User: The target is the ribonuclease VapC from the PVC group.

Target sequence: MTILFVVDASVFVAYCRPREVGHLASMEFMRALLDANVLLVEPAILPVEVGGALHRTGSDADEAREYAESLFKQPYLTLVATDERMARRSLALAIQCRLRGADALYVAAAMQYRARLVTLDTEQLERAPAAVHACKPDAAARLLRKMGSS

Starting minibinder: SETNVEIALRKSQKVLKKHSKDEKLKKRVMELFGKFIRKAQKKHKDAEDVSQDELDKFLKELAKEAGISLSELD

Co-folded model of the target and the binder:
Amino acid sequence: MTILFVVDASVFVAYCRPREVGHLASMEFMRALLDANVLLVEPAILPVEVGGALHRTGSDADEAREYAESLFKQPYLTLVATDERMARRSLALAIQCRLRGADALYVAAAMQYRARLVTLDTEQLERAPAAVHACKPDAAARLLRKMGSS
Amino acid sequence: SETNVEIALRKSQKVLKKHSKDEKLKKRVMELFGKFIRKAQKKHKDAEDVSQDELDKFLKELAKEAGISLSELD
Repeated sequence: MTILFVVDASVFVAYCRPREVGHLASMEFMRALLDANVLLVEPAILPVEVGGALHRTGSDADEAREYAESLFKQPYLTLVATDERMARRSLALAIQCRLRGADALYVAAAMQYRARLVTLDTEQLERAPAAVHACKPDAAARLLRKMGSS
Repeated sequence: SETNVEIALRKSQKVLKKHSKDEKLKKRVMELFGKFIRKAQKKHKDAEDVSQDELDKFLKELAKEAGISLSELD
């Protein structure tokens, strides 16, 4: 059995910030993901959200930009455009699940590809449809380790 | 039941695992999968709509990149 992931911007931000709650779990997940050759599919807004969040929370602008730009270059990470069909699906999910618009884009991507959503965002964890199996990065890391041991 | 996107993922991961020390090949395989996903995004509402023909074309490209026959992907 294989798993495709959609990873929320919150996990990438926590990965970059050593003092952030969730940093260690995000670091462990990202390492487990790379070790297992897991592939990511992401809405194309992801680098925008990560770069913006890093700078707003105190990272130097050049460092925030450099990290966000690197996300366009990661072979394991596929950025998919938000066309009108995806935007309309995301709108329906944002209203139905009471999610912020950007949060709904990650949920919509996870539903489209039958992927699992990995997030530190409590609203996504509480409100995303069961079908996306939203979980925190530590739970996702445990899942990856179990798959590798079988 | 497994979708054709899930099959493409599984076969890609098998090649990645088998060639874990060949970073250039791993990069090409990951990029090939990403191209497959972006094409599927443009054509289909859901991953379940990806056809067998689209999968077969991807698997031929994957085997070519890995330097193996299609039967070795099984």

Reply: All structures and binding effects here are computed rather than measured, so they may be mistaken.

User: What is the expected outcome of E6D, relative to the starting design?

Reply: Binding is likely comparable. The binder's Glu6, in helix 1, forms a salt bridge with the target's Arg114. The shorter aspartate only grazes Arg114 and Thr2, which suggests that this bridge is dispensable. The starting design remains the current lead.

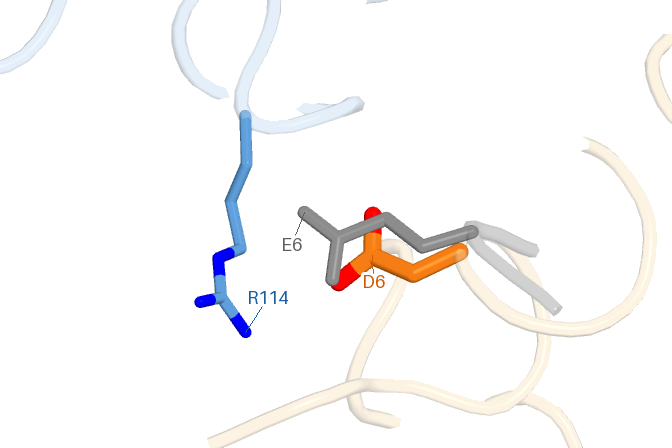
E6D beside the target's Arg114, with the old side chain in gray, the new one in orange and target residues in blue. Here and below, any dashes link polar atoms that lie close in one sampled model; only those that persist from model to model count as bonds in the text.

User: Is Q41R tolerated without loss of affinity?

Reply: No, predicted affinity falls sharply, and the swap is dropped. Gln41, in the binder's helix 2, hydrogen bonds to the target's Gln112, Tyr113 and Ala81 backbone, while its own backbone bonds to Arg85. Arginine adds a salt bridge with Asp83 and packing on Met86, but gives up the Tyr113 and Arg85 bonds. The binder's Glu6 also loses its bridge. A long, charged side chain may fit this polar network poorly.

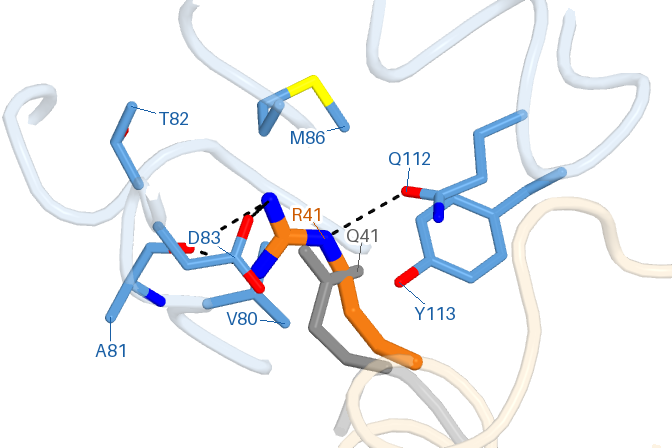
Q41R among the target's Val80, Ala81, Asp83, Met86, Gln112 and Tyr113.

User: Does E6Y weaken or strengthen binding?

Reply: Neither, in the prediction. Tyrosine trades the salt bridge for packing on the target's Thr2, Ile3 and Arg114, plus hydrogen bonds to the backbone of Leu4 and Arg114. These bring no clear gain, so Glu6 stays.

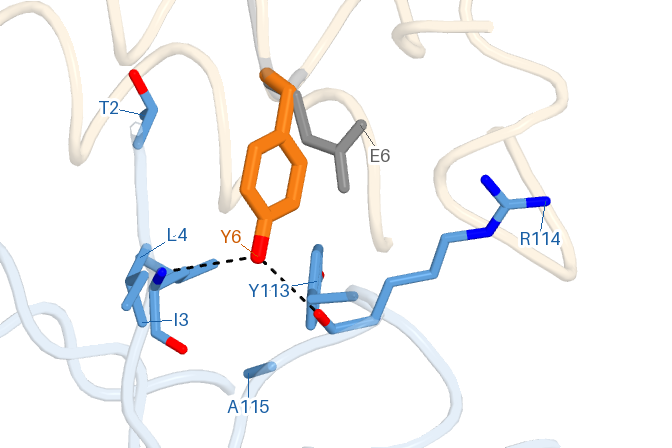
E6Y with the target's Thr2, Ile3, Leu4 and Arg114.

User: With E48Y, does the binder become less sticky toward the target?

Reply: Yes, it is predicted to be less sticky. Glu48, in the binder's loop after helix 2, both lies against the target's Arg114 and pairs with its charge. Tyrosine keeps only the packing. This salt bridge seems to matter more than the one from Glu6, and Glu48 is retained.

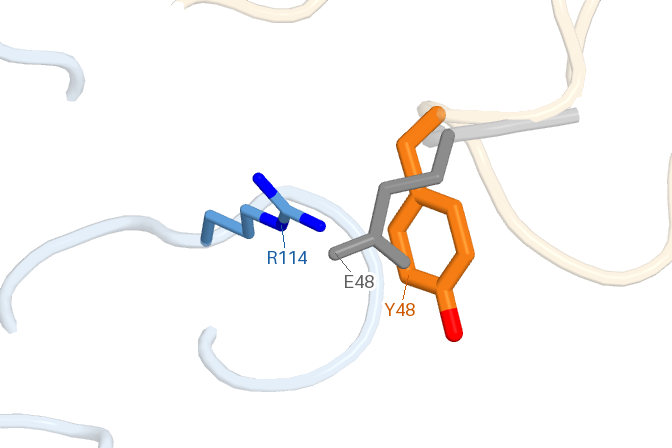
E48Y next to the target's Arg114.

User: Is the effect of M30F on affinity positive, negative or null?

Reply: Negative, as modelled. The binder's Met30, in helix 2, rests on the target's Leu39, Pro75 and Tyr76. Phenylalanine touches all of these and Asn37 too, so lost contacts are not the explanation. A rigid ring may settle here less easily than a flexible chain. The mutant is set aside.

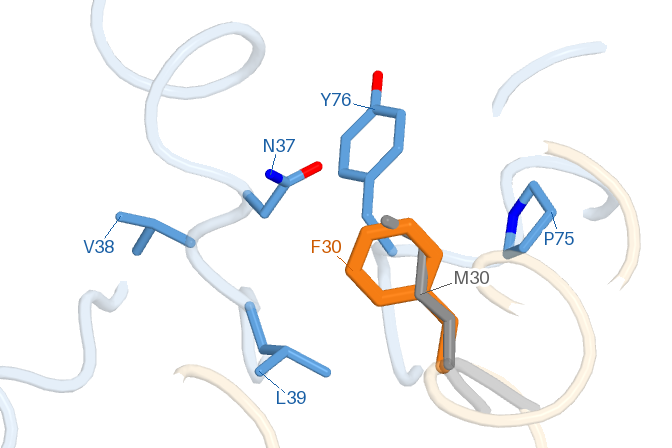
M30F against the target's Asn37, Leu39, Pro75 and Tyr76.

User: How is K45D expected to compare with the current lead?

Reply: It is likely comparable, so Lys45 stays. This binder loop residue packs on the target's Arg85, and its backbone hydrogen bonds to Arg89 and Gln112. Aspartate hardly reaches Arg85, and the binder's neighboring Asp46 and Ala47 lose their bonds to Arg89 and Gln112, respectively. The contacts don't explain why these losses cost so little.

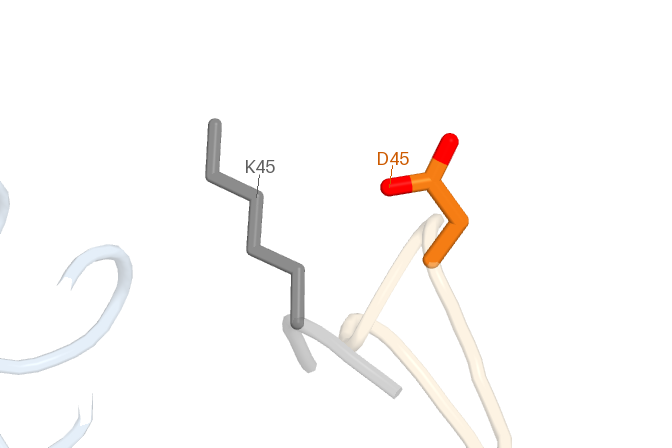
K45D, with the old binder laid onto the new pose and no target residue near enough to draw.

User: Can the binder take D46I without losing affinity?

Reply: Yes, with predicted affinity about unchanged. Asp46, in the same binder loop, forms a salt bridge with the target's Arg89, whereas isoleucine only brushes Arg89 and Gln112. The bridge appears optional, perhaps because water competes for exposed charges. The current lead is unchanged.

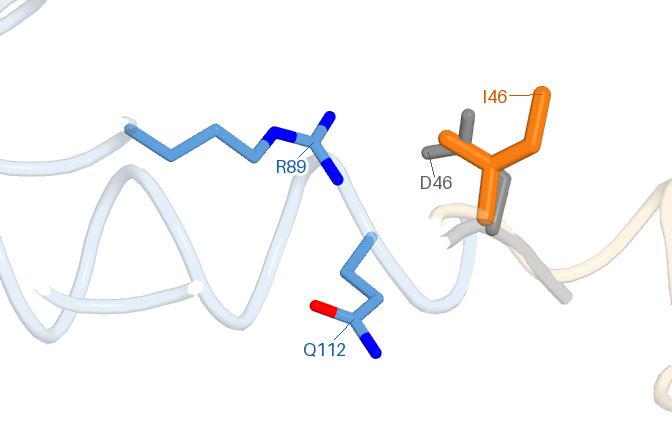
D46I near the target's Arg89 and Gln112.

User: Is binding weaker or stronger with L9H?

Reply: It is predicted to be stronger, and this mutant becomes the current lead. Leu9, in the binder's helix 1, packs on the target's Thr2, Leu4 and Leu39. Histidine still rests on both leucines and adds hydrogen bonds to Thr2 and the Leu39 backbone. The binder's Gln13 also gains contacts with Val38 and Leu39. A ring that can both pack and hydrogen bond plausibly suits this partly polar patch.

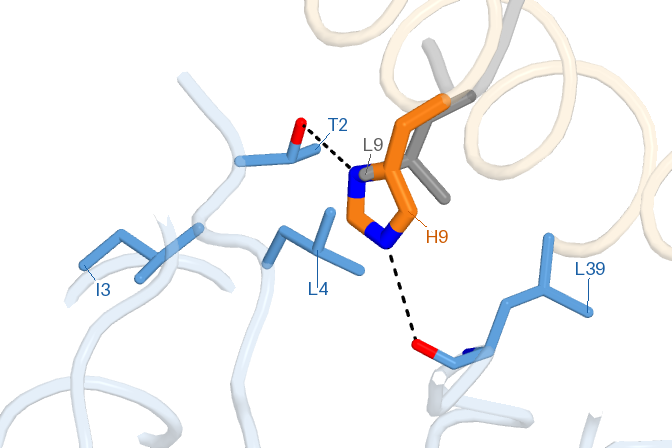
L9H with the target's Thr2, Ile3, Leu4 and Leu39.

User: Does M30L make the binder less sticky?

Reply: No, it is expected to be about equally sticky. Leucine keeps the packing on the target's Leu39, Pro75 and Tyr76, though not the contact that methionine makes with Asn37 in the current lead. One medium-sized aliphatic side chain seems to stand in for the other, and the swap is not adopted.

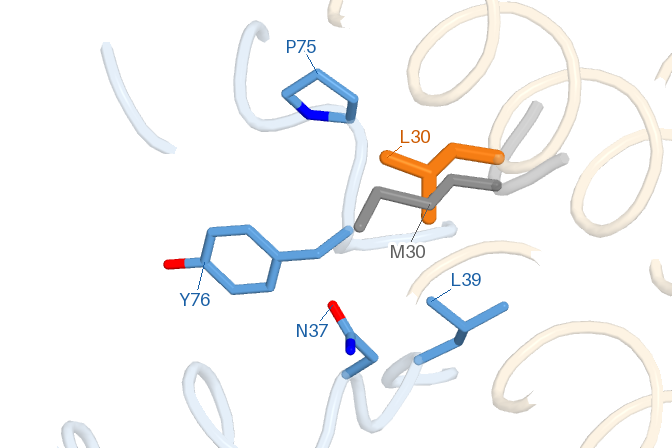
M30L beside the target's Asn37, Leu39, Pro75 and Tyr76.

User: Is the effect of K42Y positive, negative or null?

Reply: Essentially null in the prediction. The binder's Lys42, in helix 2, only skims the target's Arg85, and tyrosine finds no lasting contact. The position probably lies outside the working interface, and lysine stays.

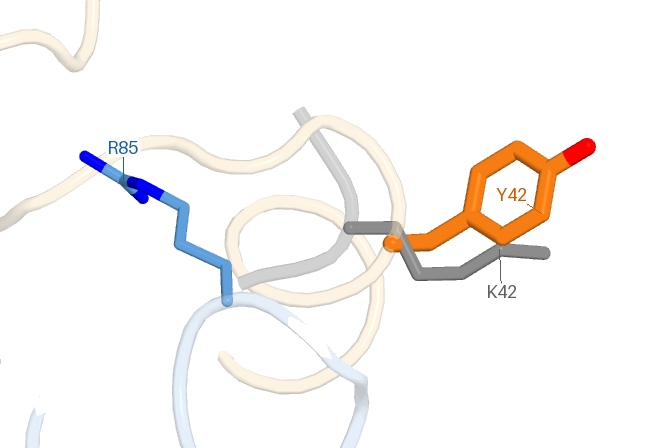
K42Y and the target's Arg85.

User: What binding outcome is expected for E6R?

Reply: Likely similar to the current lead, which stands. Reversing the charge removes the salt bridge to the target's Arg114, but the new arginine packs on Leu4 and Arg114 and hydrogen bonds to the backbone of Thr2 and Arg114. With acidic, aromatic and basic residues faring alike, binder position 6 looks permissive.

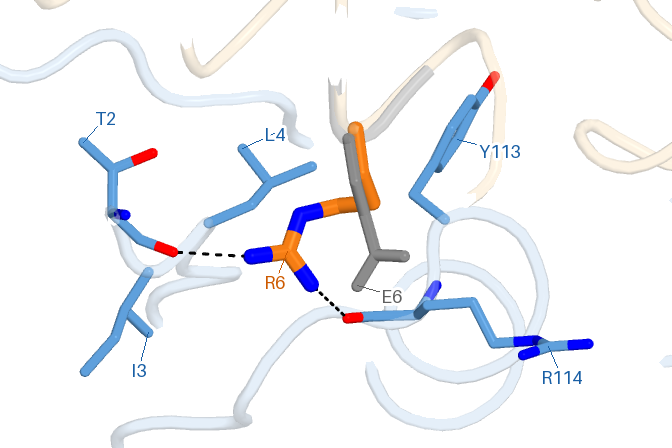
E6R among the target's Thr2, Leu4, Tyr113 and Arg114.

User: Is Q41H tolerated without a drop in affinity?

Reply: Yes, and predicted affinity even improves, making this the current lead. In the L9H design, the binder's Gln41 contacts the target's Val80, Ala81 and Arg85 but no longer bonds to Gln112 or Tyr113. Histidine keeps those contacts, restores the missing hydrogen bonds and packs on Ala81. Its compact ring may hold polar groups at a suitable reach, where arginine is too long.

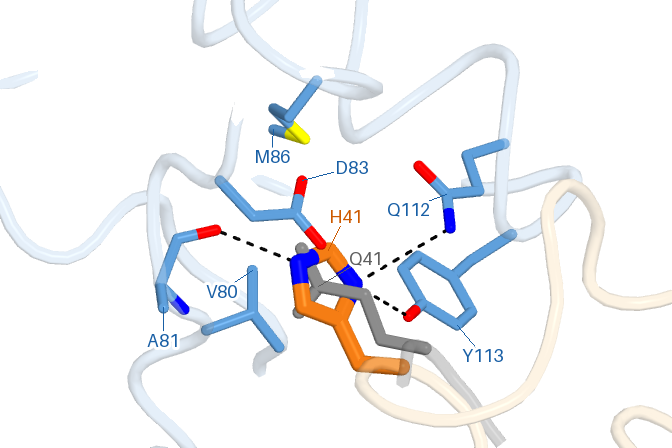
Q41H with the target's Val80, Ala81, Gln112 and Tyr113.

User: Does H9A weaken or strengthen binding?

Reply: Neither; computed binding holds steady. Alanine still touches the target's Ile3 and Leu4 but loses Thr2 and Leu39, while the binder's Gln13 moves its hydrogen bond from the Asn37 backbone to that of Ala36. This tempers the earlier explanation: histidine's own bonds are not essential in this background, and part of its benefit may come from removing leucine. His9 is kept.

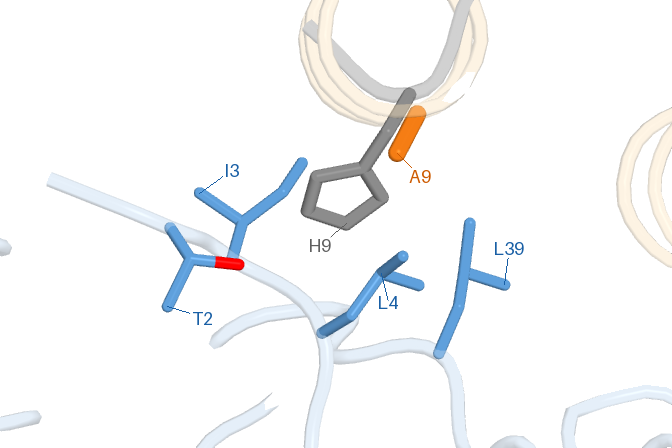
H9A near the target's Thr2, Ile3, Leu4 and Leu39.

User: With Q13N, is the binder less sticky?

Reply: Yes, it is modelled as less sticky, so Gln13 stays. From the binder's helix 1, glutamine packs on the target's Thr2 and hydrogen bonds to the Asn37 backbone. Asparagine has the same amide on a shorter chain and makes only glancing contacts. The binder's His9 also loses its bond to Thr2. Reach seems to be what matters here.

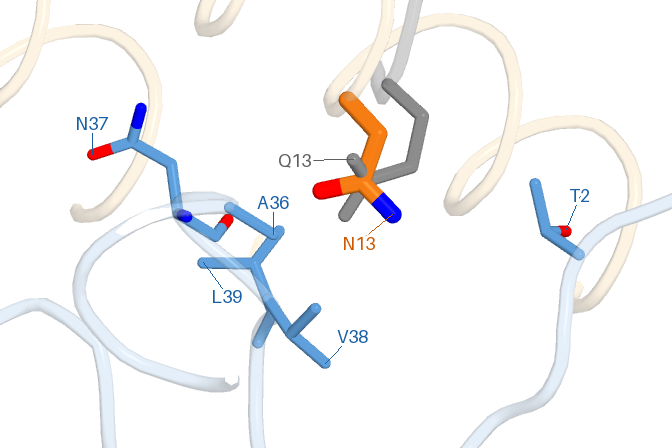
Q13N facing the target's Thr2, Ala36, Asn37 and Val38.

User: Does K45P have a positive, negative or null effect on affinity?

Reply: A negative one is predicted, and the swap is discarded. Proline loses lysine's packing on the target's Arg85, and the binder's His41 loses its backbone bond to Arg85 and its packing on Ala81. Aspartate also gives up the Arg85 packing without a clear penalty, so the likelier cause is proline's constrained backbone disturbing the loop and the nearby helix.

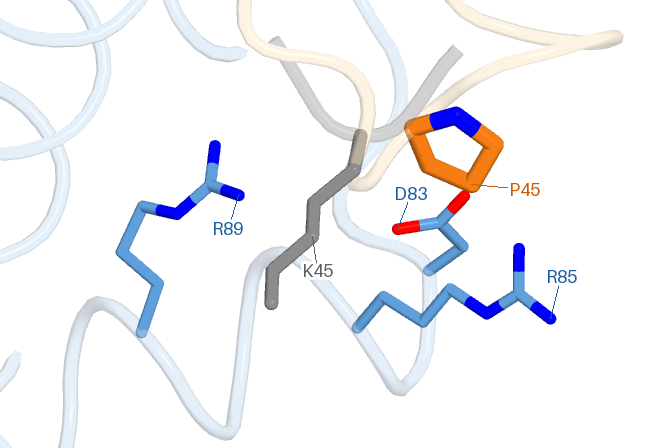
K45P near the target's Asp83, Arg85 and Arg89.

User: How is F33L expected to fare against the current lead?

Reply: Likely about the same. Phe33, in the binder's helix 2, packs on the target's Leu4 and Leu39. Leucine keeps only Leu39, while the binder's His9 picks up contacts with Val38 and the Leu39 backbone. An aromatic ring seems unnecessary, but the swap offers no gain and is left out.

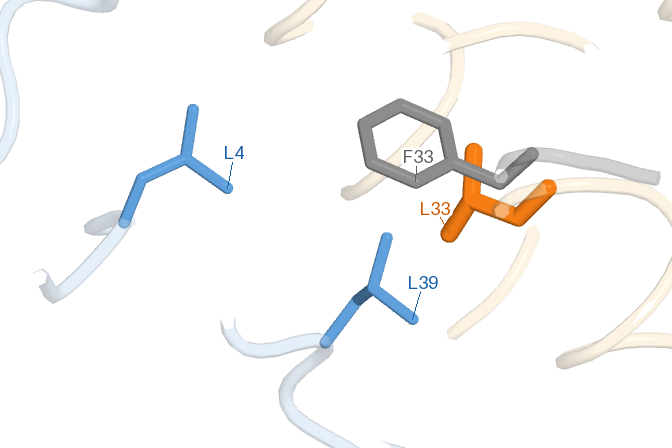
F33L against the target's Leu4 and Leu39.

User: Is M30Q tolerated without loss of affinity?

Reply: Yes, predicted affinity actually rises, and this mutant becomes the current lead. Glutamine packs on the target's Leu39, Pro75 and Tyr76 as methionine does, loses Asn37 and shows no hydrogen bond of its own. Elsewhere, the binder's His9 gains Val38 and the Leu39 backbone, its Arg10 reaches the target's Met1, and its Glu6 lets go of Arg114. A slender chain with a polar tip may suit a partly exposed site, but the local contacts don't settle why.

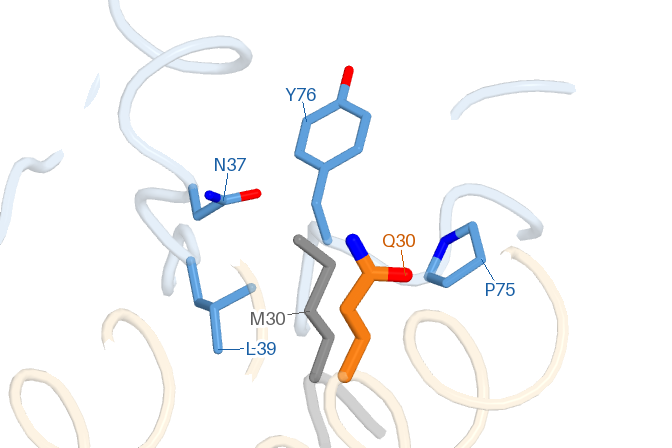
M30Q with the target's Asn37, Leu39, Pro75 and Tyr76.

User: Which design is best overall?

Reply: The one carrying L9H, Q41H and M30Q. It is predicted to bind far better than the starting design, and its interface is modelled with confidence.

Final sequence: SETNVEIAHRKSQKVLKKHSKDEKLKKRVQELFGKFIRKAHKKHKDAEDVSQDELDKFLKELAKEAGISLSELD

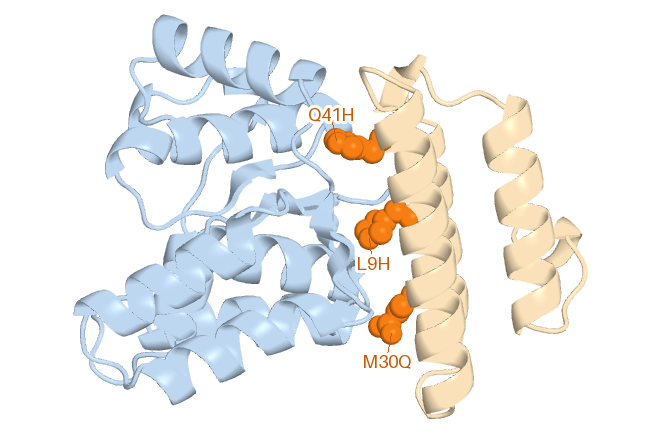
The whole final complex, with the target pale blue, the binder pale orange and the side chains that differ from the start as orange spheres.

User: What does this target want from a binder?

Reply: The predictions favor compact polar side chains that can also pack. At binder position 41, that means histidine, facing the target's Val80, Ala81, Gln112 and Tyr113. Position 30 does best with glutamine against Leu39, Pro75 and Tyr76. Position 13 prefers glutamine's reach to the backbone around Ala36 and Asn37. At position 9, near Thr2, Leu4 and Leu39, histidine beats leucine, though alanine later does about as well.

They also favor keeping the binder's Glu48 paired with the target's Arg114. Hydrophobic packing comes from binder position 33, where phenylalanine or leucine covers Leu39, and from the untested Ile37, which rests on the target's Val41, Thr78 and Tyr113. Binder positions 6, 42 and 46 tolerate the swaps tried.

The binder changes to avoid, by these predictions, are arginine at 41 above all, then phenylalanine at 30, asparagine at 13, proline at 45 and tyrosine in place of the acid at 48.